User: An aspartate sits between a methionine and a leucine on the surface of aldoketomutase, in the site a nanobody is designed to cover.

The target sequence is: MADGNGGMRIRHTMIRVSDLRRSIEFYTQLLGMDLMRTRENEARGERVAYVGYGNEYSNHALELVEMMVPPDEYVHGNTYGHVALLVPSVEEMSAELKKAGVEFVLEPHSPRPDNPNLIAFIRDPDGYEVELTERG

The starting nanobody is: QVQLVESGGALVQPGGSLRLSCAASGFTVSTYSMRWYRQAPGKEREWVAGMMKIGGYLSYEDSVKGRFTISRDDARNTVYLQMNSLKPEDTAVYYCNVVIGENYWGQGTQVTVSS

Structure prediction before any mutation:
Amino acid sequence: MADGNGGMRIRHTMIRVSDLRRSIEFYTQLLGMDLMRTRENEARGERVAYVGYGNEYSNHALELVEMMVPPDEYVHGNTYGHVALLVPSVEEMSAELKKAGVEFVLEPHSPRPDNPNLIAFIRDPDGYEVELTERG
Amino acid sequence: QVQLVESGGALVQPGGSLRLSCAASGFTVSTYSMRWYRQAPGKEREWVAGMMKIGGYLSYEDSVKGRFTISRDDARNTVYLQMNSLKPEDTAVYYCNVVIGENYWGQGTQVTVSS
């Protein structure tokens, strides 16, 4: 059943990354995303990659942006939270991600006593939080 | 140097089967997520199937679920796409893909499903 929003959807969420190749490898190899496309924006001095699950024309993408001339430091602030990913098994993926050296903010756990599904929080290479969720 | 070579494409009748192969060199297929894409004439290349490095999870585009199977032979450093119950809309050039900081593609192999 098509939803009633006229086909509107969130297309991209952008985050800045310090090393585009490193971030692409994290999201595609460790989290199983596809590298949907890349581009450069010479006018803005940016290298850009779009990662996500499946085809970009129907699925949300993370827009990874690396500045060609990086700032001295990136300031993330205290207001951004995270993106959440639905994964086949939080427990199994977390075990593999730990072997790969991924930092966990919160280990796999049930978020409420009445919820049998686990969640976990990890950090990407730039410190952005990513929530892993599952559907039992 | 990363190299992907697809083979196995052919002309088949609707309902037929094919197995595509992707021989990889310059990297070990078991250490990266591997994917199949396809491109029909006049259309954009679209994702078809994937195999995640982590957990070995398999995923498929909705229109091929139950008909296509991605698999891997680590001893031959080769990825396969078994295609059953082929339909005319499966006609496309099929590409193997790996991402190692950037996309790497093979030359593609033509699959034509026609009566």

How do they meet?

Advisor: That aspartate, target D34, forms a salt bridge with binder R35 in CDR1. CDR1 and CDR3 lie against the target helix running through R21, E25 and Q29, while CDR2 reaches target P88 and the helix carrying E92, M93 and E96. Numbering is sequential along each chain, with no antibody scheme. Every structure and outcome here is a computed prediction, not a measurement.

User: What do the binder substitutions S33->Y and N103->I do together?

Advisor: The variant scores far below the start. Originally, binder S33 hydrogen-bonds through its backbone to target Q29, and N103 in CDR3 rests on target L35 and bonds to its backbone. The variant cannot be placed reliably. Crowding by tyrosine or loss of the asparagine amide could be responsible.

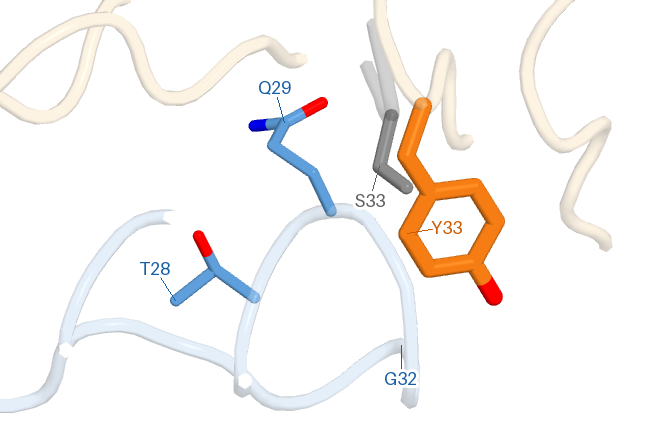
S33->Y near target T28, Q29 and G32, with the old side chain gray, the new one orange and target residues blue. Throughout, dashed lines are the polar contacts of just the one model drawn; some don't hold up in repeat predictions, and the text doesn't count them.

User: What about R35->H?

Advisor: Computed binding goes down sharply. Besides pairing with target D34, the arginine hydrogen-bonds to the backbone of target T28 and M33. Histidine is shorter and mostly neutral, so it probably cannot do both jobs, though its contacts are uncertain.

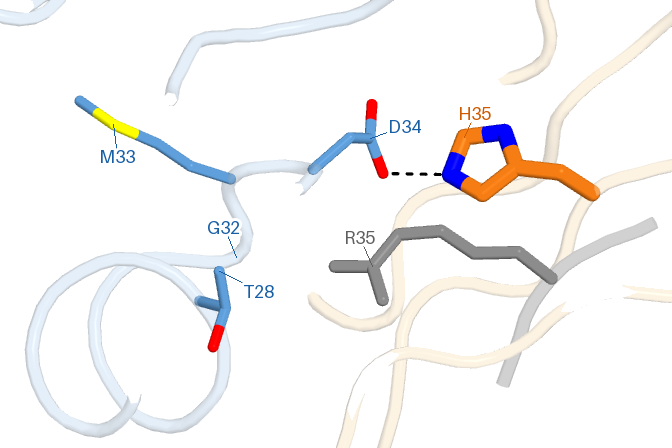
R35->H beside target T28, M33 and D34.

User: And E102->F in CDR3?

Advisor: It is inferior by the score. The glutamate only grazes target R21 and L35, yet phenylalanine leaves the binder without a dependable placement. Such light contacts do not explain the loss.

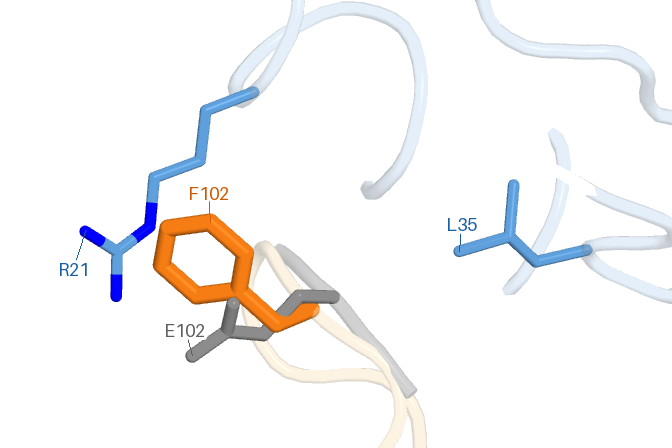
E102->F with target R21 and L35.

User: How does binder Y57->R in CDR2 fare?

Advisor: The predicted effect is negative. Tyrosine lies against target P88 and M93 and hydrogen-bonds to E92. Arginine keeps only P88, forming no salt bridge with E92, and binder framework residue W47 loses its backbone bond to target N55. A ring seems to suit this patch better than a charge.

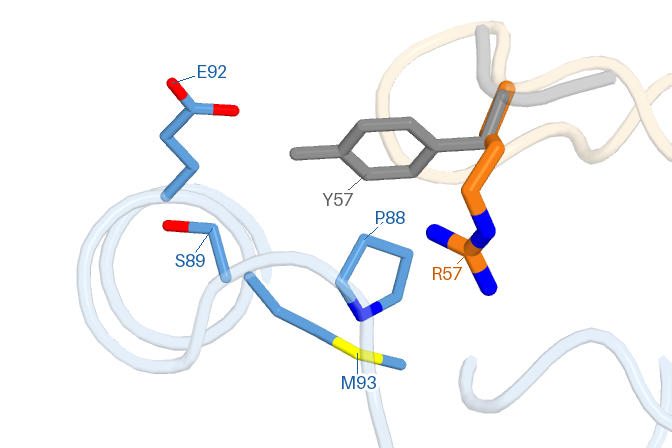
Y57->R near target P88, E92 and M93.

User: What if R35->P is paired with Y57->D?

Advisor: This scores far below the start, and no trustworthy arrangement emerges. Proline removes the charge that pairs with target D34, while aspartate would put an acid near target E92. Either could contribute.

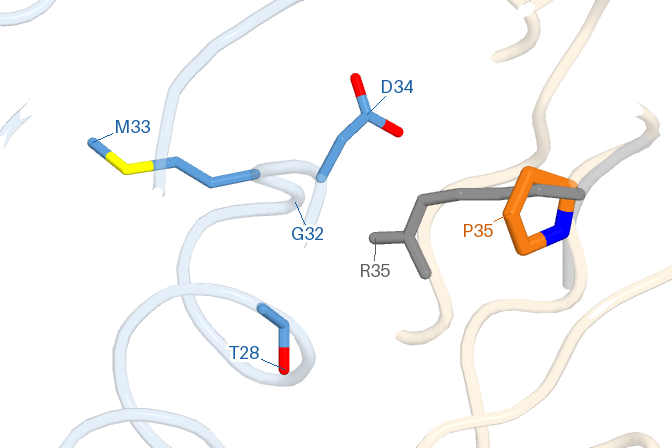
R35->P near target M33 and D34, with the variant overlaid on the earlier design's pose.

User: And Y57->L with E102->D?

Advisor: Computed binding goes down. Leucine retains target M93 but loses P88 and E92, and binder D102 just brushes target L35. New contacts appear, including a hydrogen bond from binder Y37 to target D34, but binder W47 leaves target D34, G54 and N55. The gains apparently fail to cover the losses.

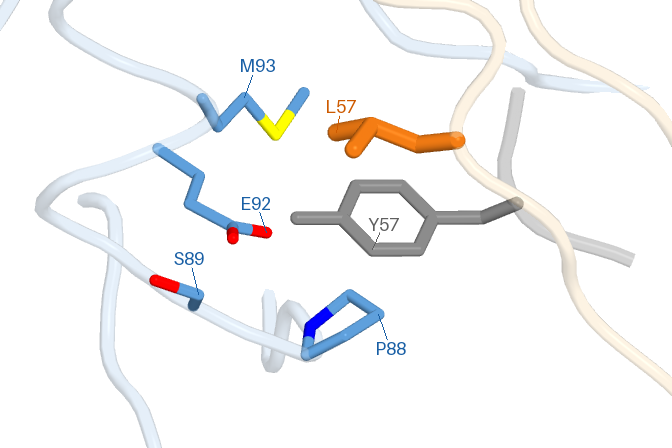
Y57->L beside target P88, E92 and M93.

User: What happens with Y32->R and M52->K?

Advisor: The pair scores below the start. In CDR1, R32 keeps tyrosine's contact with target Q29 and adds a salt bridge to E25. In CDR2, K52 bonds to the backbone of target G32 but gives up methionine's contact with L31. Binder R35 and W47 also lose hydrogen bonds, to target T28 and N55 respectively, which may offset the new polar contacts.

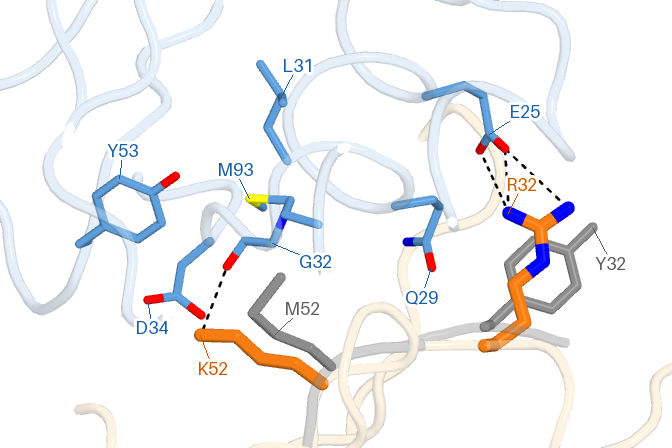
Y32->R and M52->K among target E25, Q29, L31 and G32.

User: What does S33->I do alone?

Advisor: Its predicted effect is strongly negative. Serine's backbone meets target Q29, whereas the isoleucine variant has no reliable fit. As with the earlier tyrosine, there may be too little room for a large side chain.

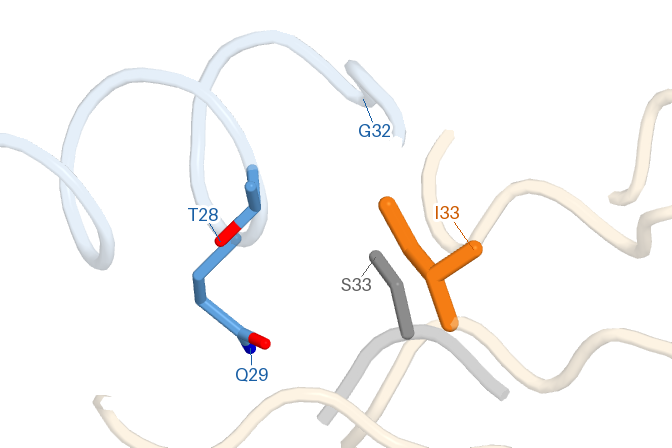
S33->I near target T28, Q29 and G32.

User: And Y32->L with S33->G?

Advisor: This variant scores above the start and becomes the running best, so both substitutions carry forward. Leucine rests on target Q29 as tyrosine does, and glycine preserves the backbone bond to it. These unchanged contacts do not explain the gain, and neither substitution can be credited alone.

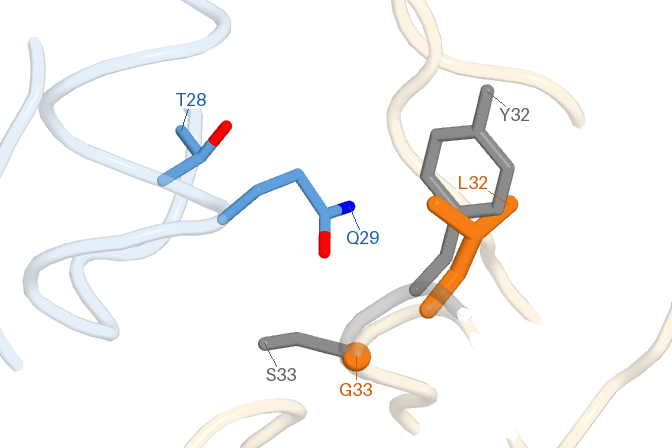
Y32->L and S33->G beside target T28 and Q29.

User: On that background, what about Y57->R with N103->T?

Advisor: It is far inferior to the running best by the score, and its placement is uncertain. It removes both the ring that meets target P88 and E92 and the amide that bonds to the backbone of target L35. The losses may compound.

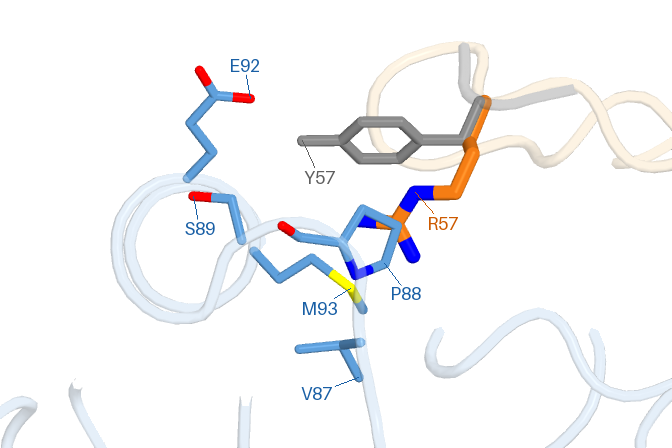
Y57->R near target P88, E92 and M93, with the variant overlaid on the earlier design's pose.

User: How about G101->R in CDR3?

Advisor: Computed binding goes down. Glycine's backbone bond to target E25 gives way to a salt bridge with E25 and packing against target R21, while binder I100 loses its backbone bond to R21. The loop's backbone bonds appear to matter more than the added charge pair.

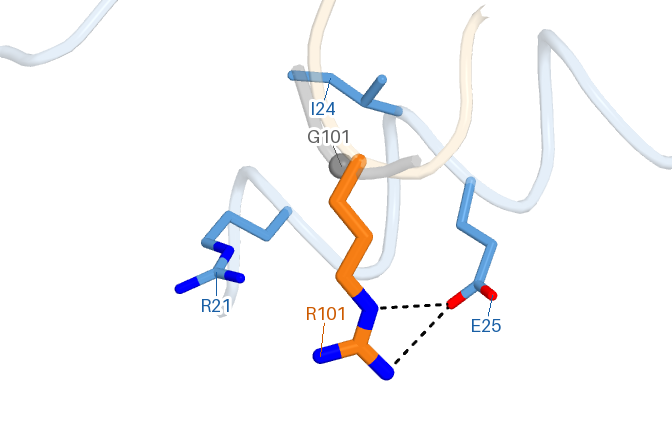
G101->R with target R21, I24 and E25.

User: And its neighbour, I100->Y?

Advisor: It scores below the running best. Both residues make the same backbone bond to target R21, so the contacts leave this result unexplained.

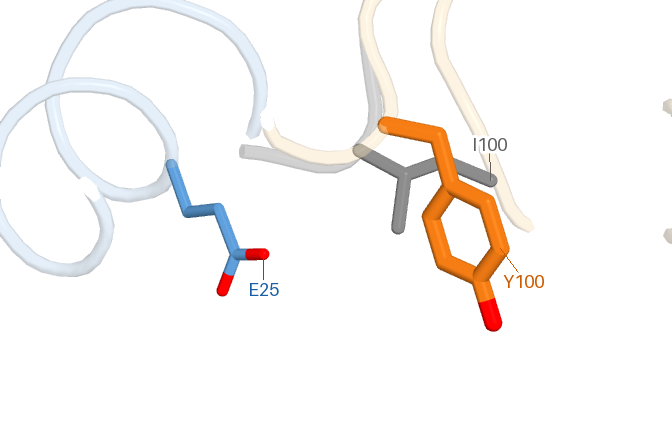
I100->Y near target E25.

User: What does I54->L do in CDR2?

Advisor: The predicted effect is strongly negative. In the running best, isoleucine nestles against target L30, E96 and L97. Leucine keeps only E96, and binder W47 leaves target D34, though some contacts form elsewhere. Since these side chains are isomers, shape is the likely cause.

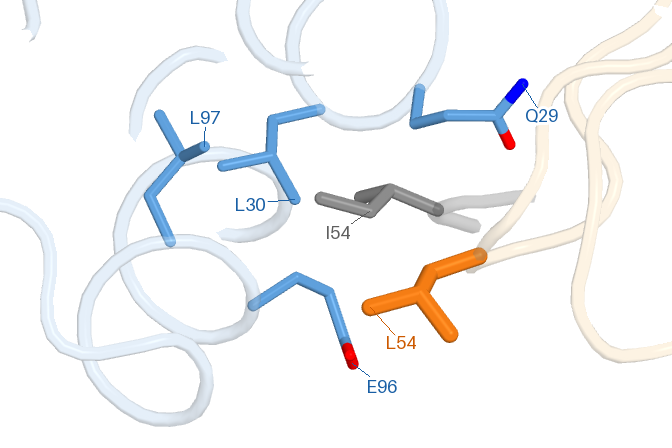
I54->L among target L30, E96 and L97.

User: And I54->Y?

Advisor: This also scores far below the running best. Tyrosine bonds to the backbone of target L30 and touches M93 and E96, but loses L97. Hydrogen bonds from binder Y57 to target E92 and binder G101 to target E25 disappear, suggesting that the ring shifts the wider interface.

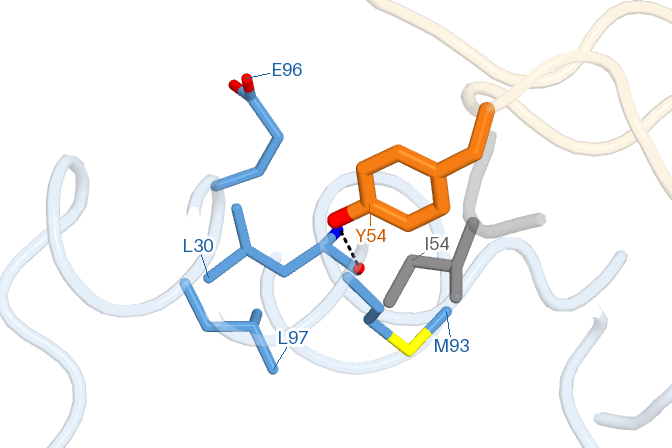
I54->Y near target L30, M93, E96 and L97, with the old binder overlaid on the new pose.

User: What about Y57->W?

Advisor: Computed binding goes up, making this the running best. Where tyrosine touches target P88 and hydrogen-bonds to E92, tryptophan keeps that bond and spreads across P88, S89, E92 and M93. Its broader ring, which still offers a hydrogen-bond donor, plausibly outweighs the contact that binder I54 loses with target L30.

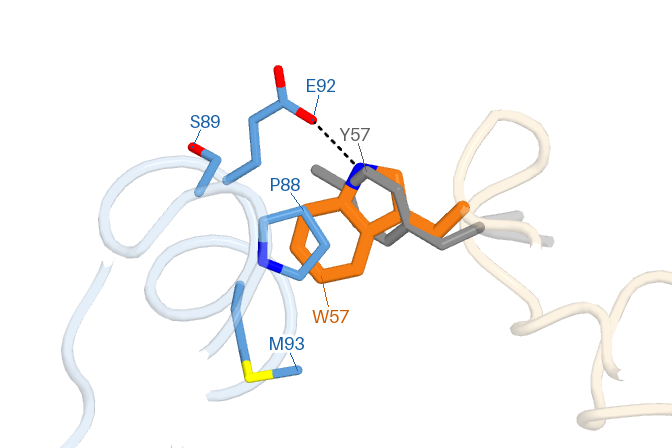
Y57->W beside target P88, S89, E92 and M93.

User: And R35->I?

Advisor: It is far inferior by the score, so the running best stands. No dependable arrangement is predicted. Isoleucine can supply neither the salt bridge to target D34 nor the side-chain bond to the backbone of target M33. Together with histidine and proline, this points to a need for arginine's reach and charge.

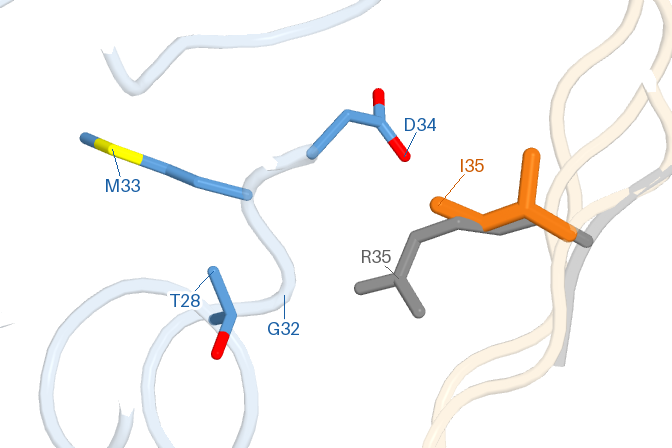
R35->I near target M33 and D34, with the variant overlaid on the earlier design's pose.

User: Which design is best overall?

Advisor: The one carrying Y32->L, S33->G and Y57->W, which scores far above the start and has a confidently predicted interface.

Its sequence is: QVQLVESGGALVQPGGSLRLSCAASGFTVSTLGMRWYRQAPGKEREWVAGMMKIGGWLSYEDSVKGRFTISRDDARNTVYLQMNSLKPEDTAVYYCNVVIGENYWGQGTQVTVSS

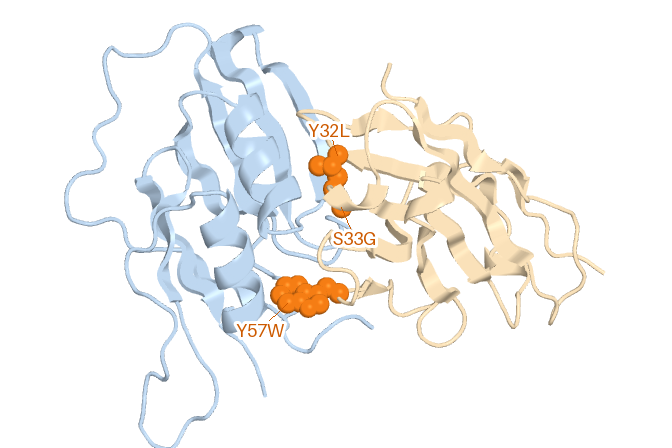
The whole final complex, with the target pale blue, the binder pale orange and side chains that differ from the start as orange spheres.

User: What does this target want from a binder?

Advisor: The predictions favor arginine at binder position 35 to pair with target D34, isoleucine at 54 against target E96, and a broad aromatic donor, tryptophan, at 57 over target P88, E92 and M93. They also favor a small residue at 33, with glycine there and leucine at 32 as the best pairing tried.

Around these, binder W47 meets target G54 and N55, and binder M52 rests on target G32 and M93. In CDR3, the backbones of V99, I100 and G101 bond to target Q29, R21 and E25 respectively, while binder N103 bonds to the backbone of target L35.

The predictions disfavor bulk at binder position 33, replacing R35 or I54, removing the ring at 57, and larger side chains at 100 to 102. The variants that add a salt bridge to target E25 lose existing hydrogen bonds and score lower, so keeping the backbone fit looks more useful than adding charge.